# Side-chain preferences of a minibinder against a Lactococcus Tim44-like protein

## The target and its binding site

The target was a Tim44-like domain-containing protein from Lactococcus, and the sequence used may represent a single domain of it. The site centred on a stretch of β-strand, flanked by a helix and by loops.

Target sequence: MLVGLGLYFVRNKVKLPFKKRDYHQEKTINDPALAQEIEEIFLNVQEAWDKQDLQSLSPFYGDQLYEKHQKVLEKMRNKGQINHTRSAILDGITRYKEIKDNQFEVDLYFVAIDYLVSIDSGQIISGNNQYRREFKQRWNFSGQKGALRVEKMREFKI

Starting minibinder, 92 residues: MSKEDKALKPLYEMYKEELAELKEAFKEALAEGNAFRMRKLIQKAKVATEFLSELVEKHPKSIMNPWLKELLEATKKAYAEFKKLYAEAMAQ

Modelled complex:
Amino acid sequence: MLVGLGLYFVRNKVKLPFKKRDYHQEKTINDPALAQEIEEIFLNVQEAWDKQDLQSLSPFYGDQLYEKHQKVLEKMRNKGQINHTRSAILDGITRYKEIKDNQFEVDLYFVAIDYLVSIDSGQIISGNNQYRREFKQRWNFSGQKGALRVEKMREFKI
Amino acid sequence: MSKEDKALKPLYEMYKEELAELKEAFKEALAEGNAFRMRKLIQKAKVATEFLSELVEKHPKSIMNPWLKELLEATKKAYAEFKKLYAEAMAQ
Repeated sequence: MLVGLGLYFVRNKVKLPFKKRDYHQEKTINDPALAQEIEEIFLNVQEAWDKQDLQSLSPFYGDQLYEKHQKVLEKMRNKGQINHTRSAILDGITRYKEIKDNQFEVDLYFVAIDYLVSIDSGQIISGNNQYRREFKQRWNFSGQKGALRVEKMREFKI
Repeated sequence: MSKEDKALKPLYEMYKEELAELKEAFKEALAEGNAFRMRKLIQKAKVATEFLSELVEKHPKSIMNPWLKELLEATKKAYAEFKKLYAEAMAQ
């Protein structure tokens, strides 16, 4: 499953105007330094996928996730497809849960322009390149503040 | 209106409204010292700048182009101002 994508089988809402969402009813993370590091990693991940530059994520990805996502990117290249994630905005970091020593999970709520294109034709295969979509993902992090790595990502329907 | 102009007008209106909301929201976030919210609003201004810049470049003949250029410049100013105010607030 591609990070920030969730493209296959997600309903297309391209005709709806951009809609702000207030998620403050969920418990948000209350550690500012941790939130900032998660935000920075999140934005780097989105940009790397947009530019097909997953190598830039090696400091932020756990080894298994890095290998898994390299395989996904290679499969997409073999199909002549590129995933673009643009205009990503992290709206909230919620549901902080410590799993074990130096490992925790959070839910990320965000919006982004997310679409898949054919390299050969330049045509959009899926998604929309003009309107933002809403996403919810659960990320598992390992490590200490200042040296976090993403170990897993799970997409939710929203 | 052309098909191109009809597609661009709702995008223009959406980003124009967003800019007004960003300015008000940033004043509130700054007064509250809410660093996460300030960074979110800076990111919104940044991505709006990038998106509008692309629209201006890709639609030079649209009747919406002068409006998009004006909105782009206003959004760039807000982005620069938000970054300046955020840096000042964090420097103590």

Every structure and effect reported here was computed from a prediction of the interface, and none was measured.

In the starting model, binder helix 2 lay along the target strand, with Lys40, Gln43, Lys44 and Val47 gathered around target Ile89. Binder Phe36 and Arg39 occupied one end of this face and Phe51 the other. Binder helix 1 met the target loop formed by Gln130, Tyr131 and Arg132. Each step made one mutation in the best design so far and was compared with that design.

## Binder helix 2 along the target strand and helix

In the presence of F51S (step 1), predicted binding to the target appeared greatly diminished. Binder Phe51 had rested against target Ile113 and Gln130, whereas the serine variant could not be placed reliably on the target. A small hydroxyl side chain probably could not replace the broad nonpolar surface that the ring presented to these residues.

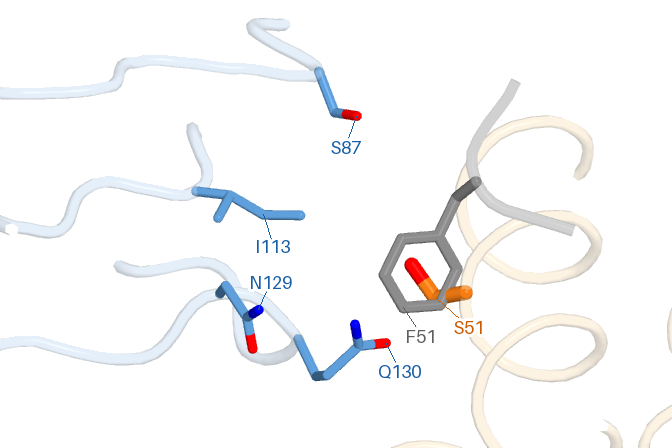
F51S beside target Ser87, Ile113, Asn129 and Gln130, with the old side chain gray, the new one orange and target residues blue, as in all close-ups. Dashes in these pictures mark polar contacts in a single prediction; the discussion ignores those that don't recur across predictions.

Step 2 changed the binder by Q43R, and the predicted consequence was impaired binding. Like the glutamine before it, binder Arg43 contacted target Leu43 and Ile89 and formed a hydrogen bond to the backbone of target Ala88. The contacts therefore did not explain the decline, although a longer, charged side chain may have been less suited to these aliphatic neighbours.

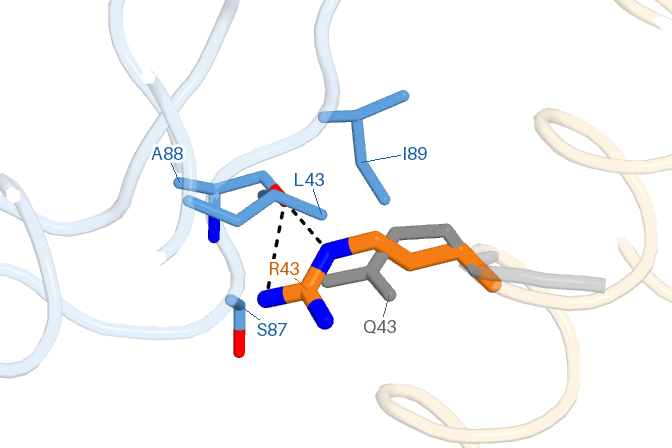
Q43R with target Leu43, Ser87, Ala88 and Ile89.

Carrying E54G (step 3), the binder was expected to attach far less firmly. Binder Glu54 had only grazed target Arg86, yet the glycine variant had no dependable binding mode. So marginal a contact hardly accounted for the effect. Glycine, which makes the backbone more flexible, may instead have destabilised helix 2 about one turn from Phe51.

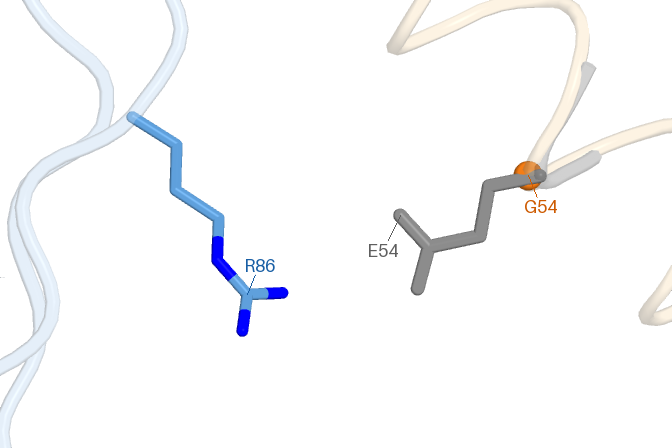
E54G near target Arg86, with the variant superimposed on the earlier design's pose.

In step 4, the model suggested that Q43F left affinity much lower than before. Binder Gln43 had combined contact with target Leu43 and Ile89 with a hydrogen bond to the Ala88 backbone, and with phenylalanine the binder's position became uncertain. The ring could not supply a side-chain hydrogen bond and may also have been too wide for the space.

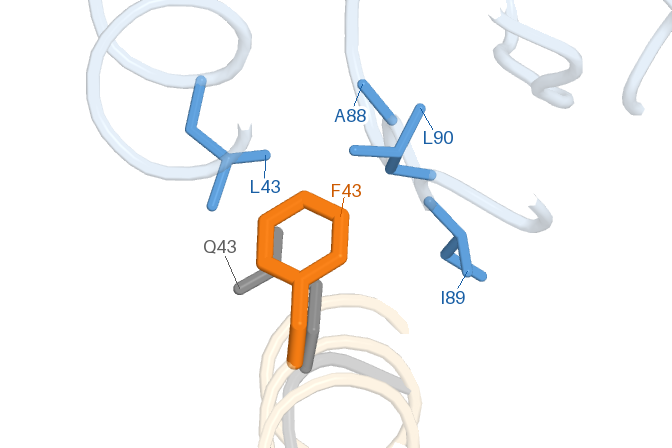
Q43F overlaid on the earlier design's pose, with target Leu43, Ala88, Ile89 and Leu90.

R39Q (step 5) was flagged by the prediction as probably much looser than the best design so far. Binder Arg39 had lain against Gln36 and Glu39 of the target helix, forming a salt bridge with the latter. No convincing complex emerged with glutamine, which suggested that a shorter, neutral polar group was an inadequate partner for the target carboxylate.

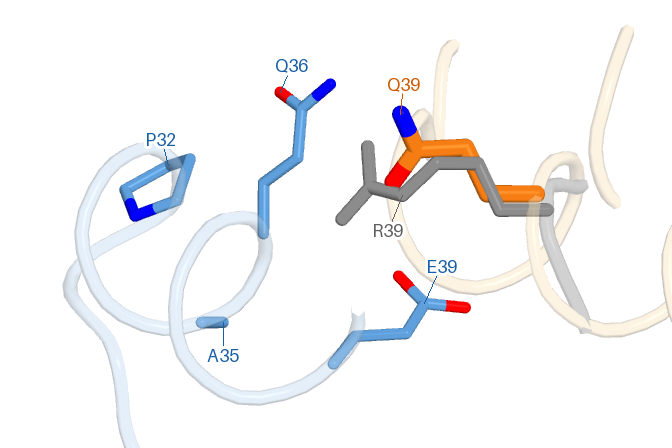
R39Q overlaid on the earlier design's pose, with target Pro32, Ala35, Gln36 and Glu39.

With R39L present (step 6), computed binding appeared sharply reduced. Leucine offered nonpolar surface comparable to the arginine stem but could not pair with target Glu39, and the binder again lacked a well-defined placement. Together, the two substitutions implied that this position depended on the charge and reach of arginine.

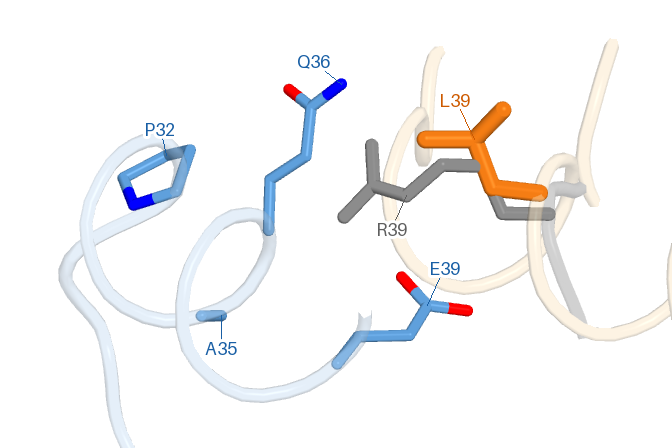
R39L overlaid on the earlier design's pose, with target Pro32, Ala35, Gln36 and Glu39.

Step 7 introduced Q43L, and a severe impairment of modelled binding followed. Although leucine was chemically compatible with target Leu43 and Ile89, which the glutamine had touched, the variant gave no trustworthy arrangement. Of the replacements at binder position 43, arginine retained the hydrogen bond to target Ala88 and cost least, so a polar donor probably mattered more than added hydrophobicity.

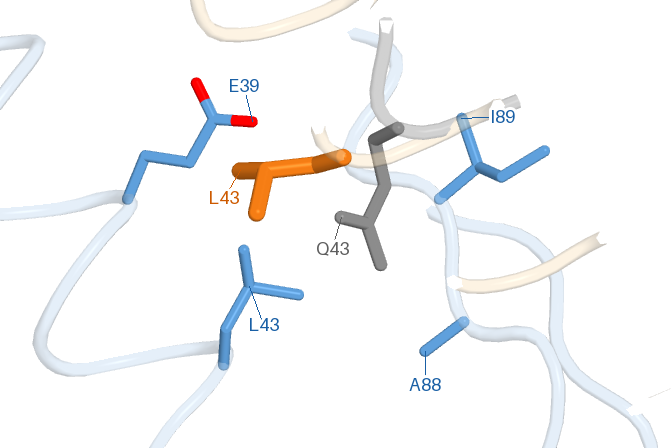
Q43L with target Glu39, Leu43, Ala88 and Ile89.

Bearing F36V (step 8), the binder was predicted to hold the target much less firmly. Binder Phe36 had covered target Asp91 and Gly92, and the valine variant could not be positioned with confidence. Glycine leaves a strand's backbone open to a flat ring, and the short, branched valine probably could not reach across this surface.

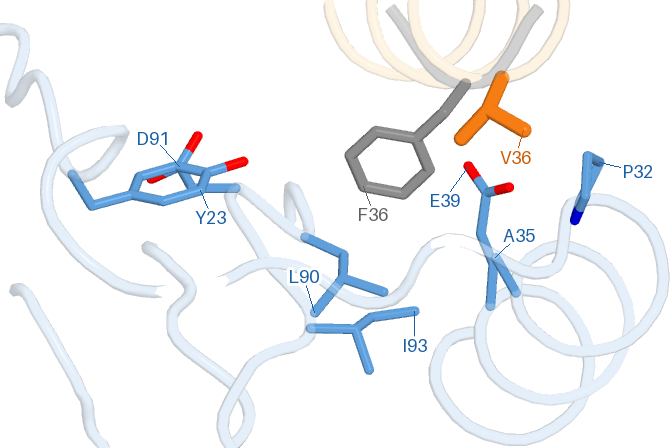
F36V overlaid on the earlier design's pose, with target residues including Glu39, Leu90, Asp91 and Ile93.

## Binder helix 1 and the adjoining face of helix 2

For step 9, the model indicated that E21P left affinity far lower. Binder Glu21 had made no persistent contact with the target, yet the proline variant had no reliable bound orientation. Proline lacks the amide hydrogen needed within a helix, so distortion of helix 1 was a plausible cause. The starting design remained the best design so far.

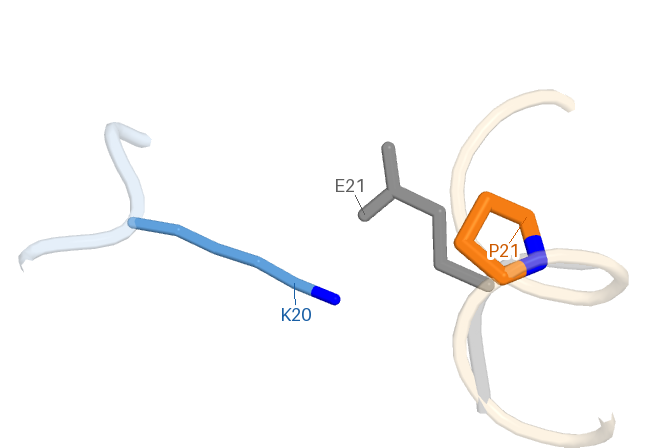
E21P overlaid on the earlier design's pose, near target Lys20.

K44F (step 10) was marked in the prediction as probably tighter than the best design so far. Binder Lys44, on helix 2, had touched only target Ile89, whereas phenylalanine also reached target Pro17, Phe18 and Arg132. The binder shifted, bringing its Glu18 and Glu21 against target Phe18 and allowing its Tyr15 to form a hydrogen bond with target Arg132. The ring seemed to join the strand and the loop around target Phe18 into one hydrophobic cluster. K44F was carried forward.

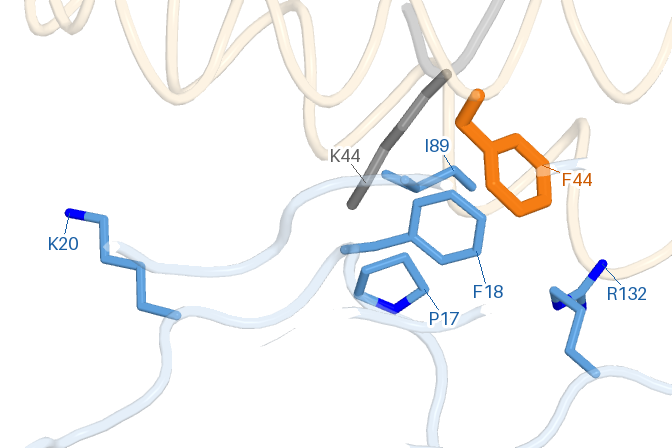
K44F with target Pro17, Phe18, Lys20, Ile89 and Arg132.

In the presence of M14F (step 11), modelled binding appeared strongly diminished. Binder Met14 had leaned on target Tyr131, and phenylalanine kept this contact while adding target Lys13, Val14 and Lys15. The binder moved so that its Glu17 and Glu21 met target Lys15 and its Lys40 formed a salt bridge with target Glu39. However, binder Glu18, Glu21 and Ala25 all parted from target Phe18, a loss that the new contacts apparently did not offset.

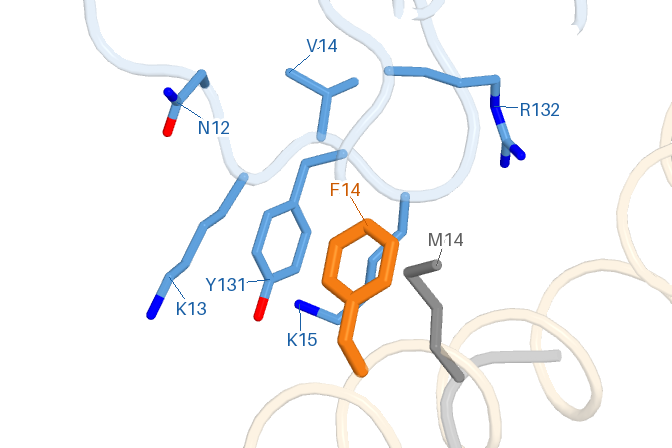
M14F with target Asn12, Lys13, Val14, Lys15, Tyr131 and Arg132.

Step 12 applied F51S to the design containing K44F, and a large impairment of binding was predicted. Binder Phe51 had still lain against target Ile113 and Gln130, and serine once more left the complex poorly defined. The interactions around binder Phe44 thus did not appear to make the ring at position 51 dispensable.

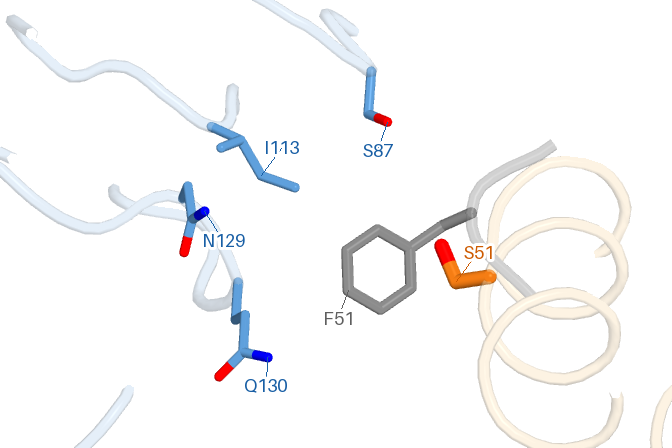
F51S with target Ser87, Ile113, Asn129 and Gln130.

Carrying E18D (step 13), the binder was expected to attach less firmly. Binder Glu18 had contacted target Leu16 and Phe18 while forming a salt bridge with target Arg132. Aspartate preserved the bridge and the Phe18 contact but no longer reached Leu16. With the charge unchanged, the extra methylene of glutamate was the likely source of its advantage.

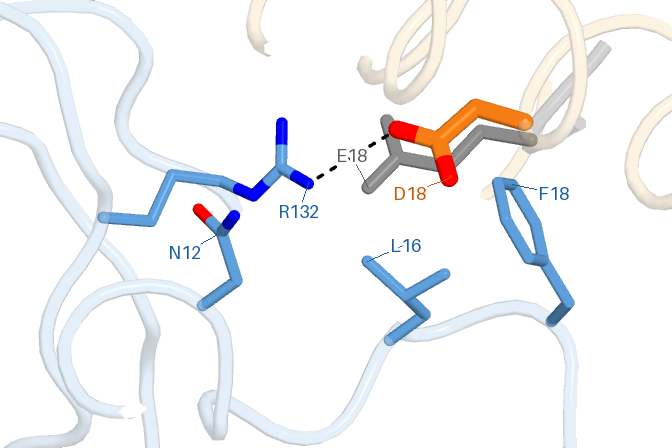
E18D with target Asn12, Leu16, Phe18 and Arg132.

In step 14, the model suggested that L22A left affinity higher than before. Binder residue 22 touched target Phe18 both as leucine and as alanine, and the only other change was that binder Phe44 lost contact with target Arg132. The contacts offered no clear explanation, although the smaller side chain may have let target Phe18 settle more comfortably against the binder. L22A was retained alongside K44F.

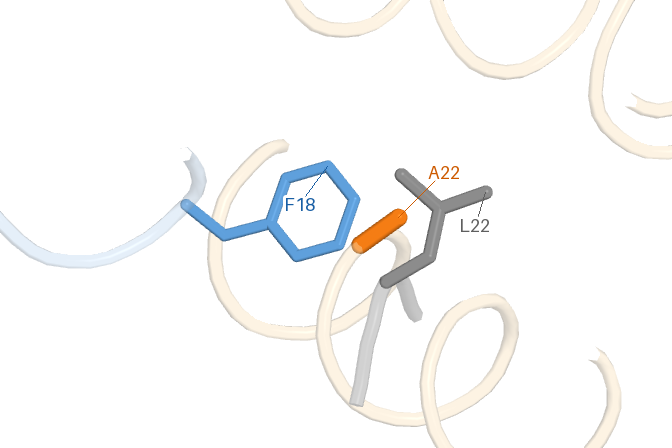
L22A with target Phe18.

## The end of binder helix 1 and the start of helix 2

A31K (step 15) was predicted to be about indistinguishable in binding from the best design so far. Neither alanine nor lysine at this late position in binder helix 1 engaged the target consistently, so the added charge presumably faced solvent. The mutation was not kept.

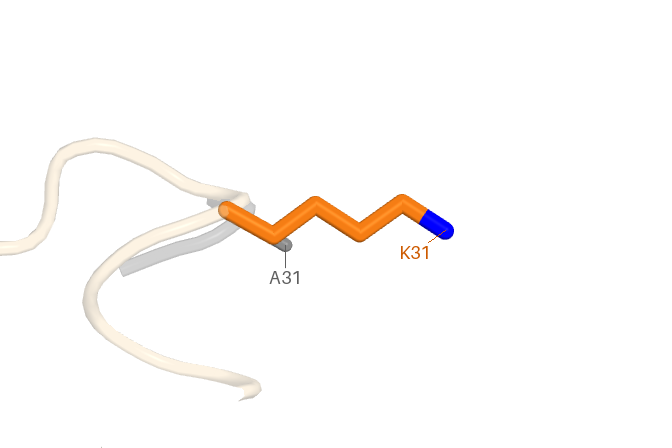
A31K, with no target residue near enough to be drawn.

With R37W in place (step 16), computed binding appeared greatly weakened. Binder Arg37 had formed a hydrogen bond to the backbone of target Phe18 and lain against target Lys20, despite their like charges. Tryptophan touched both residues but lacked the hydrogen bond. In addition, binder Phe36 separated from target Gly92, and binder Lys40 from target Ile89. The missing bond and the disturbance by a bulky ring probably outweighed any relief of charge repulsion.

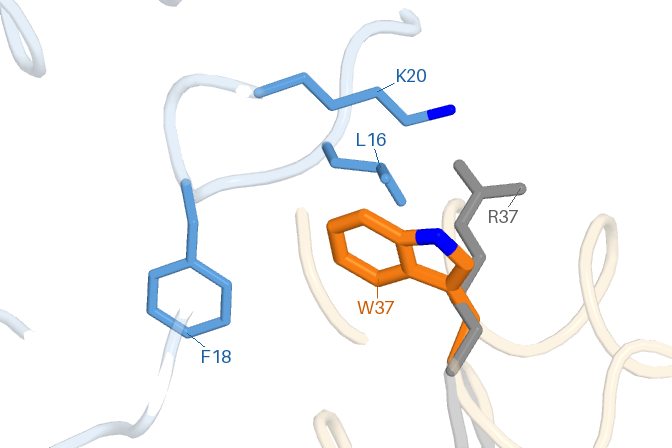
R37W with target Leu16, Phe18 and Lys20.

Step 17 altered the binder by L41G, with essentially no net effect on predicted binding. Binder Leu41 had touched target Phe18, whereas glycine made no lasting contact. Binder Glu18 also lost its contact with that phenylalanine, and binder Arg37 lost its hydrogen bond to the same residue's backbone. The contacts did not explain this tolerance, which suggested that loss of the hydrogen bond alone could not account for the R37W result. Leu41 was left in place.

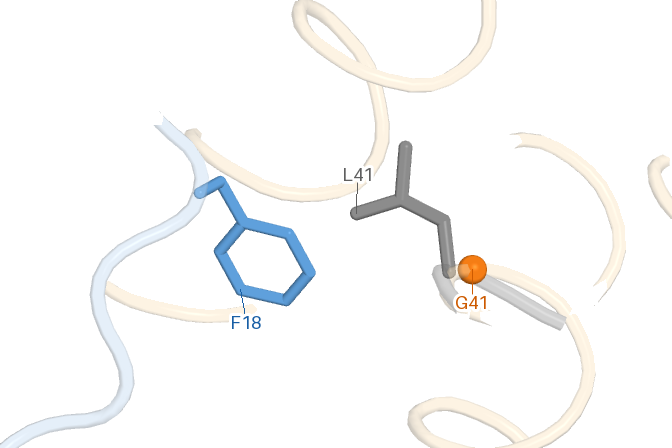
L41G with target Phe18.

Bearing F36Y (step 18), the binder was predicted to attach less firmly. In the best design so far, binder Phe36 nestled among target Glu39, Leu90, Asp91, Gly92 and Ile93, and tyrosine exchanged this packing for a hydrogen bond to the Asp91 backbone. Binder Lys40 and Glu54 gained salt bridges with target Glu39 and Arg86, respectively. Meanwhile, binder Arg39 withdrew from target Gln36, and Lys40 from target Ile89 and Asp91. Accommodating the hydroxyl may have displaced the ring from a close fit, and the mutation was not adopted.

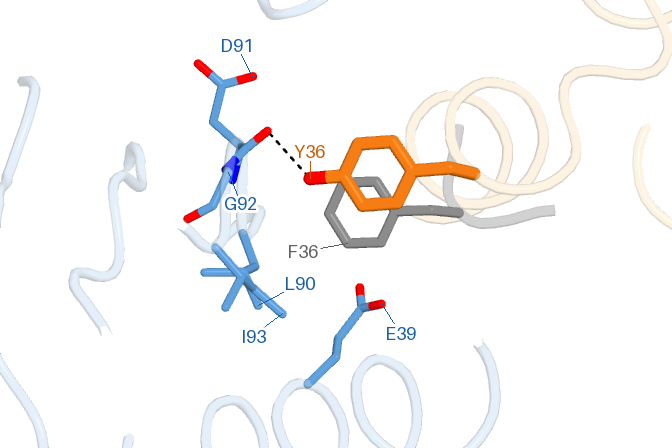
F36Y with target Glu39, Leu90, Asp91, Gly92 and Ile93.

## The interface as a whole

The highest-ranked design was the L22A/K44F variant. Its predicted binding was far better than that of the starting design, and its interface was modelled with confidence.

Final sequence: MSKEDKALKPLYEMYKEELAEAKEAFKEALAEGNAFRMRKLIQFAKVATEFLSELVEKHPKSIMNPWLKELLEATKKAYAEFKKLYAEAMAQ

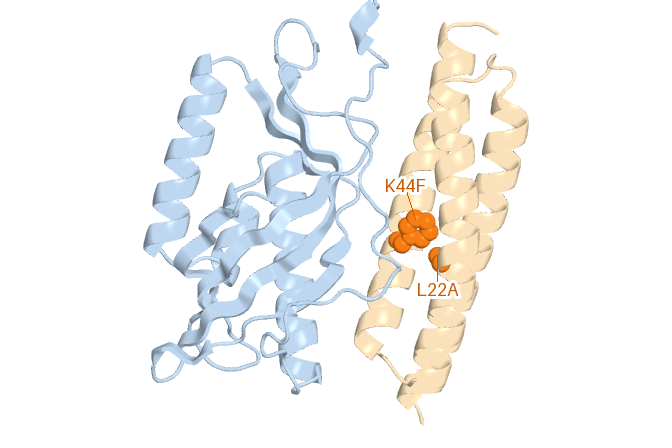
The whole final complex, with the target pale blue, the binder pale orange and the side chains changed by L22A/K44F as orange spheres.

Against this target, the predictions favoured three phenylalanines along binder helix 2: Phe36 over the strand around target Gly92, Phe44 between target Phe18 and Ile89, and Phe51 against target Ile113 and Gln130. Between the rings they favoured specific polar residues, with binder Arg39 paired to target Glu39 and binder Gln43 bonded to the backbone of target Ala88. Binder Lys40 and Val47 also met the strand, and Leu11 and Tyr15 the Gln130–Arg132 loop, but these positions were not varied.

On binder helix 1, the preferred side chains seemed to be those that best accommodated the loop around target Phe18. These were a small alanine at position 22, a glutamate at 18 long enough to reach both target Leu16 and Arg132, and methionine in preference to phenylalanine at 14.

The predictions disfavoured small replacements for binder Phe36 or Phe51, a hydroxyl on the ring at 36, neutral residues at 39, hydrophobic residues or arginine at 43, and tryptophan at 37. Proline at 21 and glycine at 54 were also costly despite little direct contact at those positions in the starting design, although glycine was tolerated at 41. New salt bridges or peripheral contacts did not improve the ranking when they came at the expense of packing on target Phe18 or the central strand.